User: What is the target?

Expert: It is a DUF4142 domain-containing protein from Bradyrhizobium, possibly just one domain of it.

User: Here is the target sequence: MNTVLASTQQSGSGPPKEVSMSRDVVRQLAHRRQLLTVGAAIAGLLPLSNSAFAAGRRSRFNKGKTRTDKTSETAATLRDLWIGHIFWVRAVSLATIEKQGAIAKTAERQAVSNAQSIAAAIEPFYGAAAKDAFFKLLAGHYGAVKAYLTATVAGDATRQGAATQSLTSNAEEIANFLSKANPYLQKDAVNGLLQAHGSHHIQQIQQLTDHQYDAEAQTWEEMKIHIYQIADATADALAKQFAEKFS

And the starting design, a 73-residue minibinder: MFDLFQFSEEEKAKGYEIIDDPDLSDDEALDKALDIIEENGLSEKKYSSLAFLFIANPELTEKEVLREFVDFQ

Predicted starting complex, target first:
């Protein structure tokens, strides 16, 4: 892959600090994704610590000091974006199960656009490189959900299991990314929220495939409540880390 | 109003011609598709959409991913 006629590494002589989506990044993803499928962080099989106690205290992330005008605006923006995520993924799932290909394609396009917006929301705080890293993790999340969906429609339990493992691993990677970026987001608490979110996608897909529509409606309401917790925890953590931007 | 950075119908038709050309390798098809994106105005959104599709579809070939991308346009 390093055979490039006449091209030179010196064309990038400026002070490069951030990497954005570019032609070269797309080429690298196209060529390397097949070879680097697994470097799997299997080391994550550690026993649970006391983090489960922190995950059960979602109400503390909604304390009044996070309700300044700017904190509330950020929380509302993140809630809207994350609702968009679960809405469009639900639309992809239902349309795929019901063999409505045109609807599924439109819904997937909207899910991609929504992921771009979610990643863009952190750029003002962490810069373009963090936005791009987060976006890649969001793409991996969606890809794992889509793999589970297609495996379920095909009745392929082996591929369902593989997709579930990918979704679980990706959730931990997102939790690790967010907790490294923001010290007010504890990794175990965020991982717990994201693992439950992934389990909701799986449950929803199974319910829709099994024609359990009343149960799916209940799962959807739980997903909304849960995604608000993720959005609010993120907004509160941003307000704490970047107090000067929220005053 | 509609996103002004979507492919025109002509660009979309070119996309399908590239994908369906049996004489083009996957790499050649990818390069030609990237040329269309570049020629009609650099769009980080288009590059990121294509990157997303490569990440989300590790089992698909380059031409198969490109078809999903052109379908989005």
């Amino acid at each position: 892959m390093n055979t490039v006629l006449a091209s030179t590494q010196q064309s990038g002589s400026g002070p490069p600090k951030e990497v954005s989506m570019s032609r070269d990044v797309v080429r690298q993803l196209a060529h390397r994704r097949q070879l680097l499928t697994v470097g799997a962080a299997i080391a994550g099989l550690l026993p649970l610590s006391n983090s489960a106690f922190a995950a059960g205290r979602r109400s503390r992330f909604n304390k009044g000091k996070t309700r300044t005008d700017k904190t509330s605006e950020t929380a509302a923006t993140l809630r809207d974006l994350w609702i968009g995520h679960i809405f469009w993924v639900r639309a992809v799932s239902l349309a795929t199960i019901e063999k409505q290909g045109a609807i599924a394609k439109t819904a997937e396009r909207q899910a991609v656009s929504n992921a771009q917006s979610i990643a863009a929301a952190i750029e003002p705080f962490y810069g373009a490189a963090a936005k791009d890293a987060f976006f890649k993790l969001l793409a991996g999340h969606y890809g794992a959900v889509k793999a589970y969906l297609t495996a379920t429609v095909a009745g392929d339990a082996t591929r369902q299991g593989a997709a579930t493992q990918s979704l679980t691993s990706n959730a931990e990677e997102i939790a690790n990314f967010l907790s490294k970026a923001n010290p007010y987001l504890q990794k175990d608490a965020v991982n717990g929220l994201l693992q439950a979110h992934g389990s909701h996608h799986i449950q929803q897909i199974q319910q829709l495939t099994d024609h359990q529509y009343d149960a799916e409606a209940q799962t959807w309401e739980e997903m909304k409540i849960h995604i608000y917790q993720i959005a609010d925890a993120t907004a509160d953590a941003l307000a704490k880390q970047f107090a000067e931007k929220f005053s | 109003m509609f996103d002004l950075f979507q492919f025109s119908e002509e660009e979309k038709a070119k996309g399908y011609e590239i994908i369906d050309d049996p004489d083009l390798s996957d790499d050649e098809a990818l390069d030609k598709a990237l040329d269309i994106i570049e020629e009609n105005g650099l769009s980080e959104k288009k590059y990121s959409s294509l990157a997303f599709l490569f990440i989300a579809n590790p089992e698909l070939t380059e031409k198969e991913v490109l078809r999903e991308f052109v379908d989005f346009q």

What is the site like?

Expert: It is mostly helical. One target stretch, from the loop around M21 to R33, is rich in arginine. Another region offers nonpolar V112, F135 and Y142, alongside R109, Q116, K131 and K146. All structures and binding outcomes here come from computation, not measurement.

User: What happens with binder substitutions A to L at position 56, N to E at 57 and F to W at 72?

Expert: The mutant ranks far lower. Originally, A56 ends helix 3 against target Y142, loop residue N57 hydrogen-bonds to target K146, and F72 in helix 4 lies on target E108, R109 and V112. The mutant has no reliable pose, so the cause is unclear.

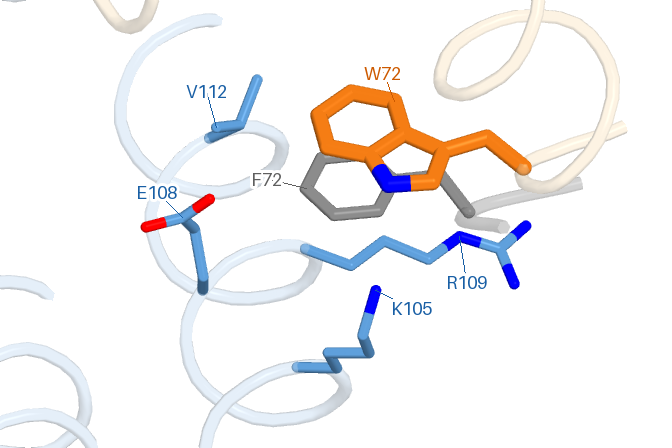
F to W at position 72 near target K105, E108, R109 and V112, with the old side chain gray, the new one orange and target residues blue. Here and below, any dashes link polar atoms that lie close in one sampled model; some don't hold up in repeat predictions, and the text doesn't count them.

User: What about D to L at 27 and L to E at 34, both in helix 2, with F to V at 72?

Expert: The ranking is essentially unchanged. L27 loses the hydrogen bond to target H31, E34 trades nonpolar packing for a salt bridge to target R27, and V72 no longer reaches target V112. The pose shifts, and gains may offset losses.

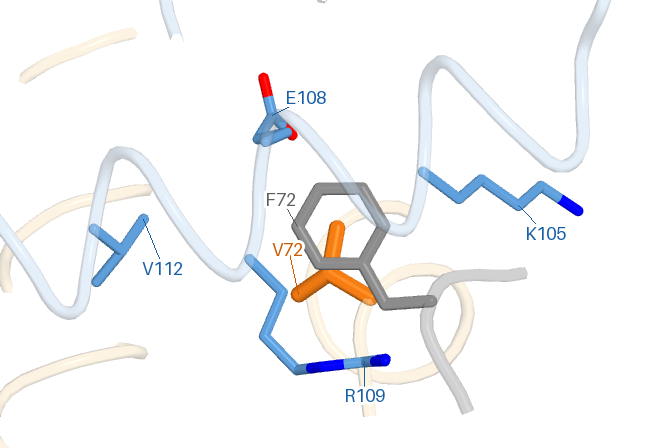
F to V at position 72, with target K105, E108, R109 and V112.

User: And F to P at 5, in the N-terminal loop?

Expert: This is predicted to improve binding, and becomes the best design so far. F5 has no stable target contact and P5 only grazes target R109, while binder E38 gains contact with target R23. Proline may restrain the loop, but the contacts explain little.

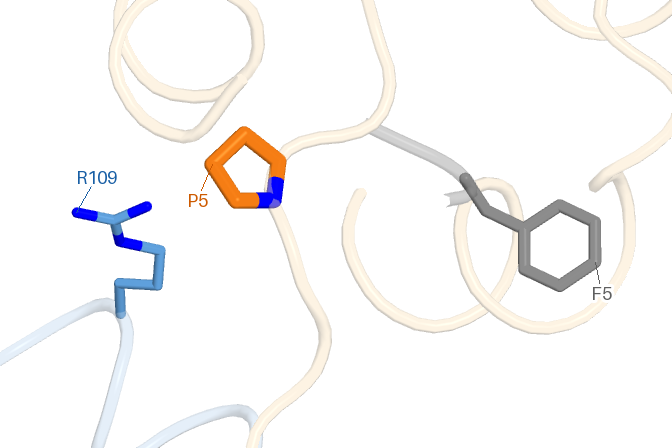
F to P at position 5 near target R109, with the old binder overlaid on the new pose.

User: In that loop, what does F to N at 2 do?

Expert: Its predicted effect is negative. F2 rests against target Q110, whereas the smaller, polar asparagine finds no lasting partner. The ring may help seat the loop.

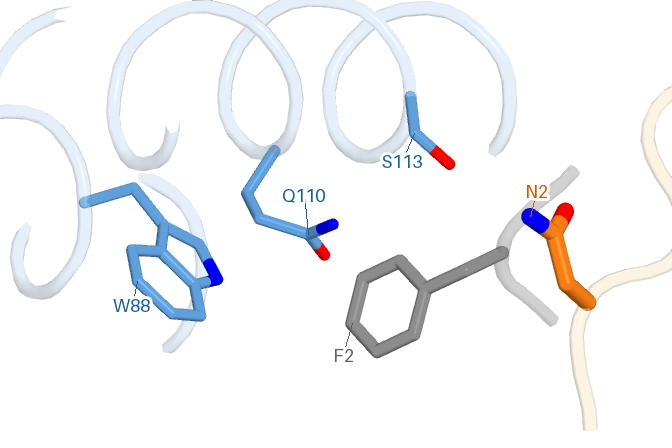
F to N at position 2, with target W88, Q110 and S113.

User: Suppose F to N at 2 comes with S to E at 48 and E to D at loop position 59?

Expert: The mutant ranks about level with the best design so far. In helix 3, E48 keeps serine's contacts with target Q116 and F135, reaches target M21 and forms a salt bridge to target K131. D59 has no stable contact. E48 may compensate for N2, though it is not tested alone.

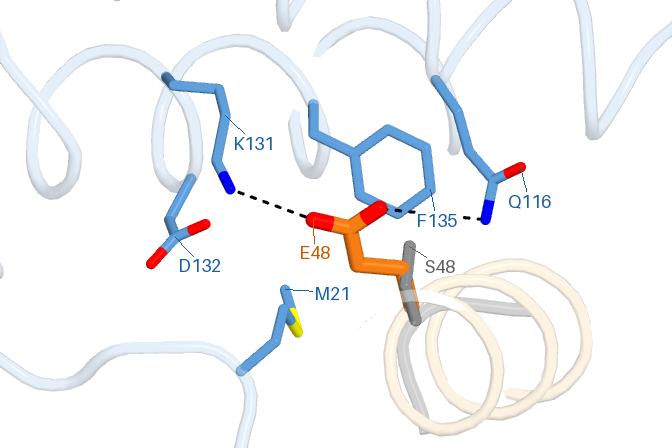
S to E at position 48, with target M21, Q116, K131, D132 and F135.

User: How about D to S at loop position 3, S to E at 48 and S to L at 49?

Expert: That is a much poorer predicted binder. E48 still pairs with target K131, but neither it nor its helix neighbor L49 retains the serines' hydrogen bonds to target Q116. L49 only brushes target V112, and position 3 contributes little either way. Leaving Q116 without those partners may be costly.

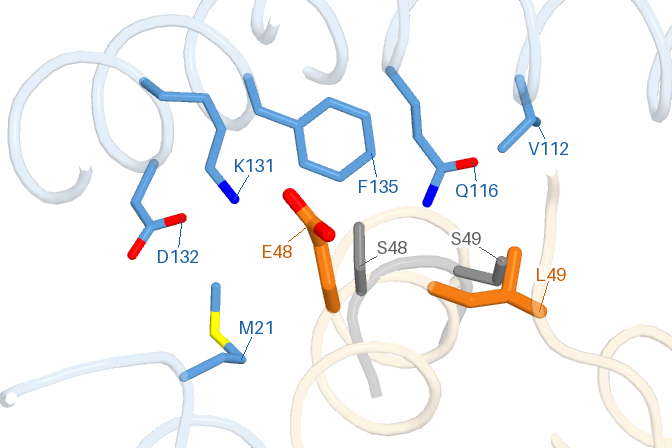
S to E at 48 and S to L at 49, with target M21, V112, Q116, K131, D132 and F135.

User: What of Q to R at loop position 6, E to Q at 44 in helix 3, and F to L at 72?

Expert: Predicted binding hardly moves. R6 gains contact with target R109, despite their shared charge. Q44 exchanges the salt bridge to target K131 for a hydrogen bond to the target's M21 backbone. L72 touches target K105 instead of V112.

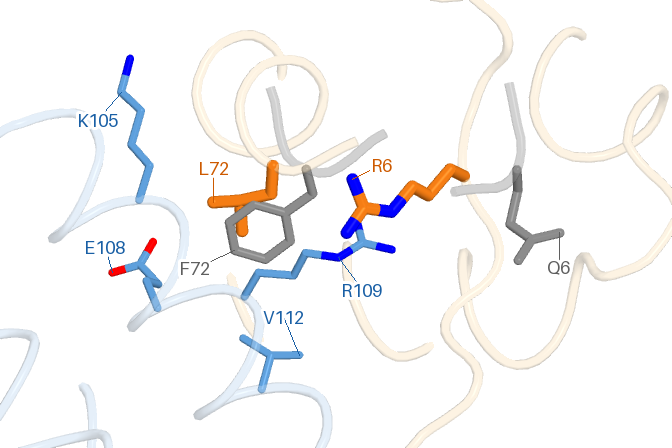
F to L at 72 and Q to R at 6, with target K105, E108, R109 and V112.

User: And E to Q at 44, Y to R at 47 and S to E at 48, all in helix 3?

Expert: This mutant ranks higher, and all three substitutions carry forward. Where tyrosine only packed, R47 also hydrogen-bonds to the backbone of target S20 and M21. Q44 settles against target S20, while E48 takes over the salt bridge to target K131 and keeps the bond to Q116. Arginine's long hydrogen-bond donor plausibly suits an exposed loop backbone, but credit cannot be divided.

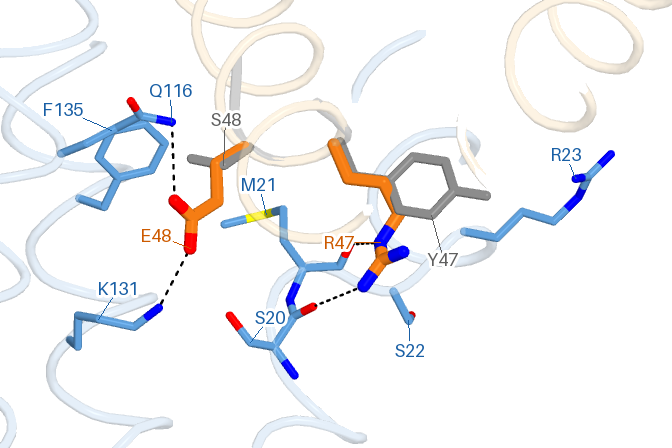
Y to R at 47 and S to E at 48, with target S20, M21, S22, R23, Q116, K131 and F135.

User: What about L to I at loop position 4, R to K at 47 and F to L at 72?

Expert: The predicted effect is neutral, so R47 stays. I4 loses leucine's contacts with target R109 and S113. K47 bonds to the backbone of target M21 but not S20. L72 adds contact with target K105 and E108, perhaps balancing those losses.

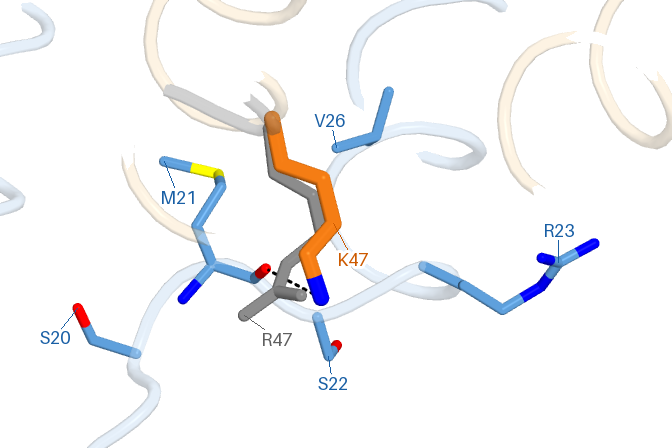
R to K at position 47, with target S20, M21, S22, R23 and V26.

User: And D to S at 3, S to F at 49 and E to Y at 68 in helix 4?

Expert: They are predicted to impair binding. F49 gives up the hydrogen bond to target Q116 to lie on R109 and V112. Y68 removes a negative charge near target E108 but only skims K146, and position 3 remains unengaged. The contacts identify no clear culprit.

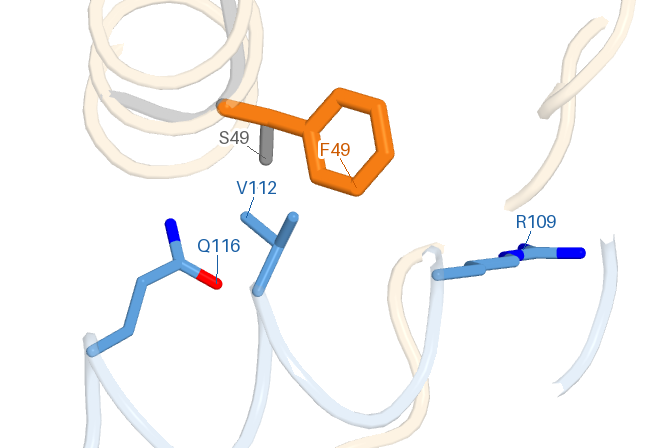
S to F at position 49, with target R109, V112 and Q116.

User: How do A to K at 51 and F to M at 54, in helix 3, fare with L to E at loop position 60?

Expert: The mutant ranks much lower. A51 sits against target M21, F54 covers target V26, L29, A30 and R33, and the L60 backbone bonds to that arginine. All these contacts vanish, and helix 2 loosens too. Lysine may fit poorly where a small nonpolar residue sat, and methionine lacks the broad ring.

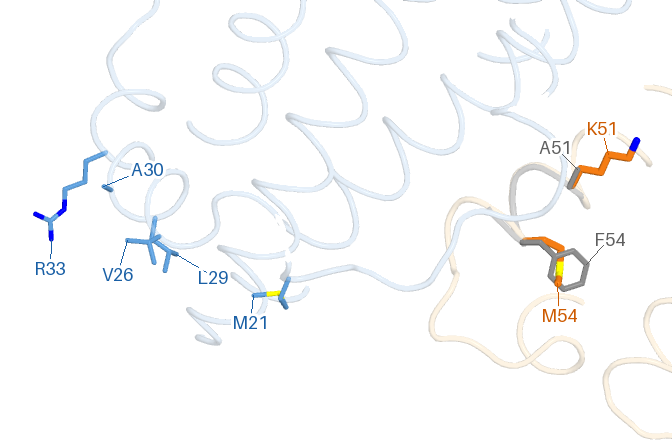
F to M at 54 and A to K at 51, with target M21, V26, L29, A30 and R33.

User: What if Q to R at 6, S to F at 49 and F to L at 72 come together?

Expert: This is a better predicted binder, and the new best design so far. R6 lies along target R109, F49 again swaps its hydrogen bond for packing on target R109 and V112, and L72 reaches target K105 and E108. Each has appeared in a mutant without benefit, so context apparently matters. Together they may enclose the nonpolar stem of R109.

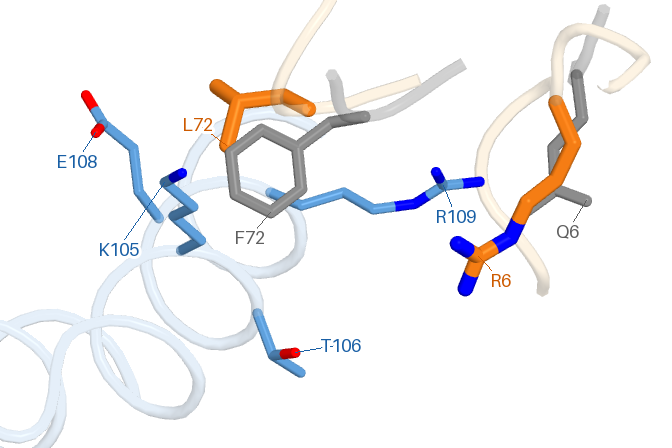
F to L at 72 and Q to R at 6, with target K105, T106, E108 and R109.

User: What about L to V at 34, Q to M at 44 and Q to Y at the C-terminal position 73?

Expert: The predicted effect is strongly negative. V34 still touches target R23, M44 moves from target S20 to M21, and position 73 stays marginal. However, the pose shifts and helix 2 loses hydrogen bonds to target H31 and R23, which may matter more than the local changes.

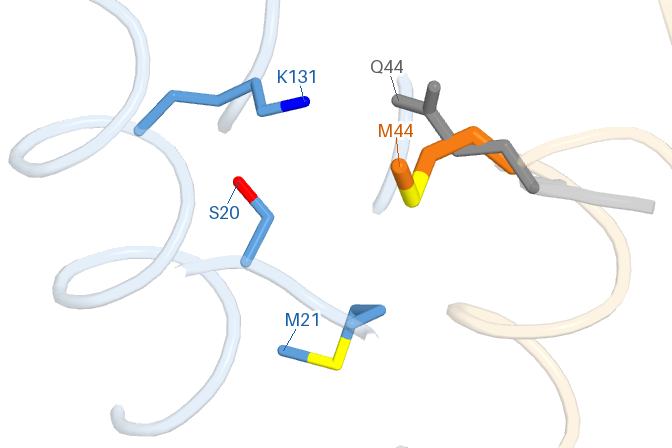
Q to M at position 44, with target S20, M21 and K131.

User: And E to A at 17, in helix 1?

Expert: The ranking barely changes, and E17 stays. Neither side chain engages the target, which probably explains the tolerance.

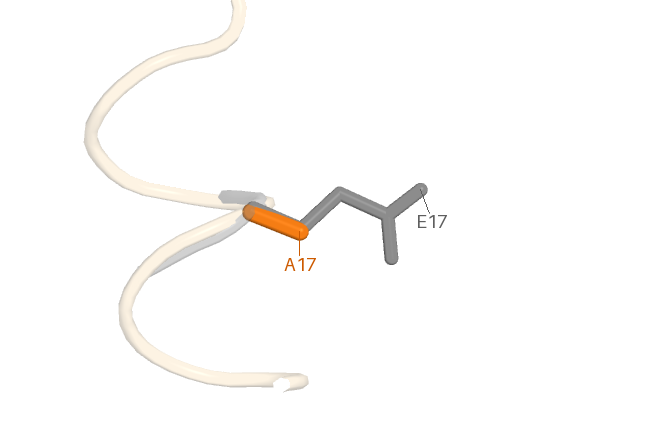
E to A at position 17, with no target residue close enough to draw.

User: What does E to Y at 68 do alone?

Expert: It ranks lower. Y68 hydrogen-bonds to target E108 and K146, but the salt bridge to K146 is gone, as is the one between binder D71 and target K105. Charge pairing seems worth more here, and this substitution may also have burdened the earlier mutant carrying it.

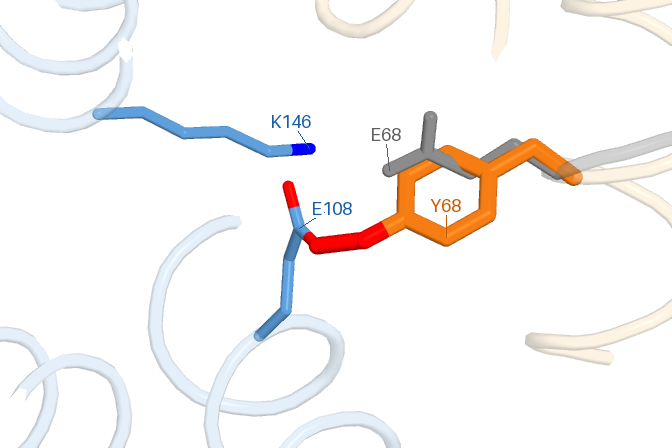
E to Y at position 68, with target E108 and K146.

User: And D to E at 31 in helix 2, A to I at 56 and E to F at 68?

Expert: These are predicted to impair binding severely. E31 retains the salt bridges to target R23 and R27, and I56 packs more fully on target A139, Y142 and G143. Yet F68 has no stable contact, and binder N57 also releases target K146. Losing both links to that lysine may outweigh the added packing.

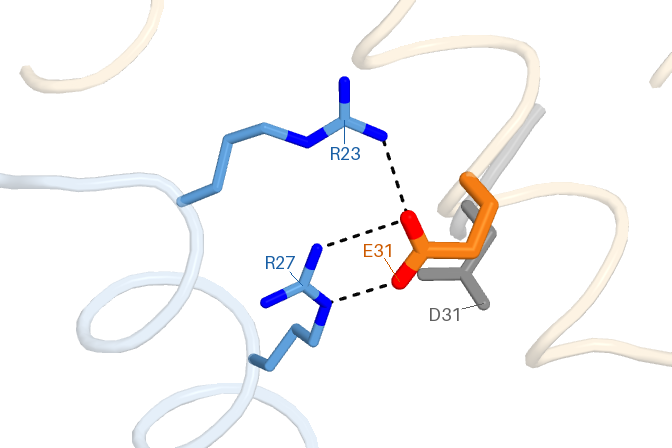
D to E at position 31, with target R23 and R27.

User: Which design is best overall?

Expert: The one combining P5, R6, Q44, R47, E48, F49 and L72. It ranks far higher than the start, with a confidently predicted interface: MFDLPRFSEEEKAKGYEIIDDPDLSDDEALDKALDIIEENGLSQKKREFLAFLFIANPELTEKEVLREFVDLQ

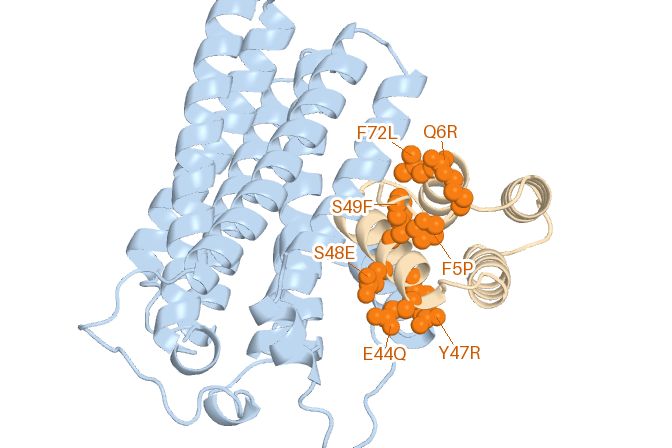
The final complex, with the target pale blue, the binder pale orange and changed side chains as orange spheres.

User: What does this target want from a binder?

Expert: The predictions favor a nonpolar helix 3 face: small A51 against target M21, aromatic F49 and F52 around target V112, and F54 and I55 toward target V26 and L29. This is partly inferred from contacts, since F52 and I55 are never varied.

Around that face, they favor acidic D31, D35 and E38 by target R23, E48 by target K131 and Q116, E68 by target K146, and D71 by target K105. Position 47 suits a long basic side chain reaching the target's loop backbone. At the N-terminus, they favor F2 and P5, and R6 in company with F49 and L72.

They disfavor aromatics at 68 and asparagine alone at 2. Mutants that enlarge 56, put charge at 51 or leave target Q116 unpaired at both 48 and 49 also rank poorly, though always alongside other changes.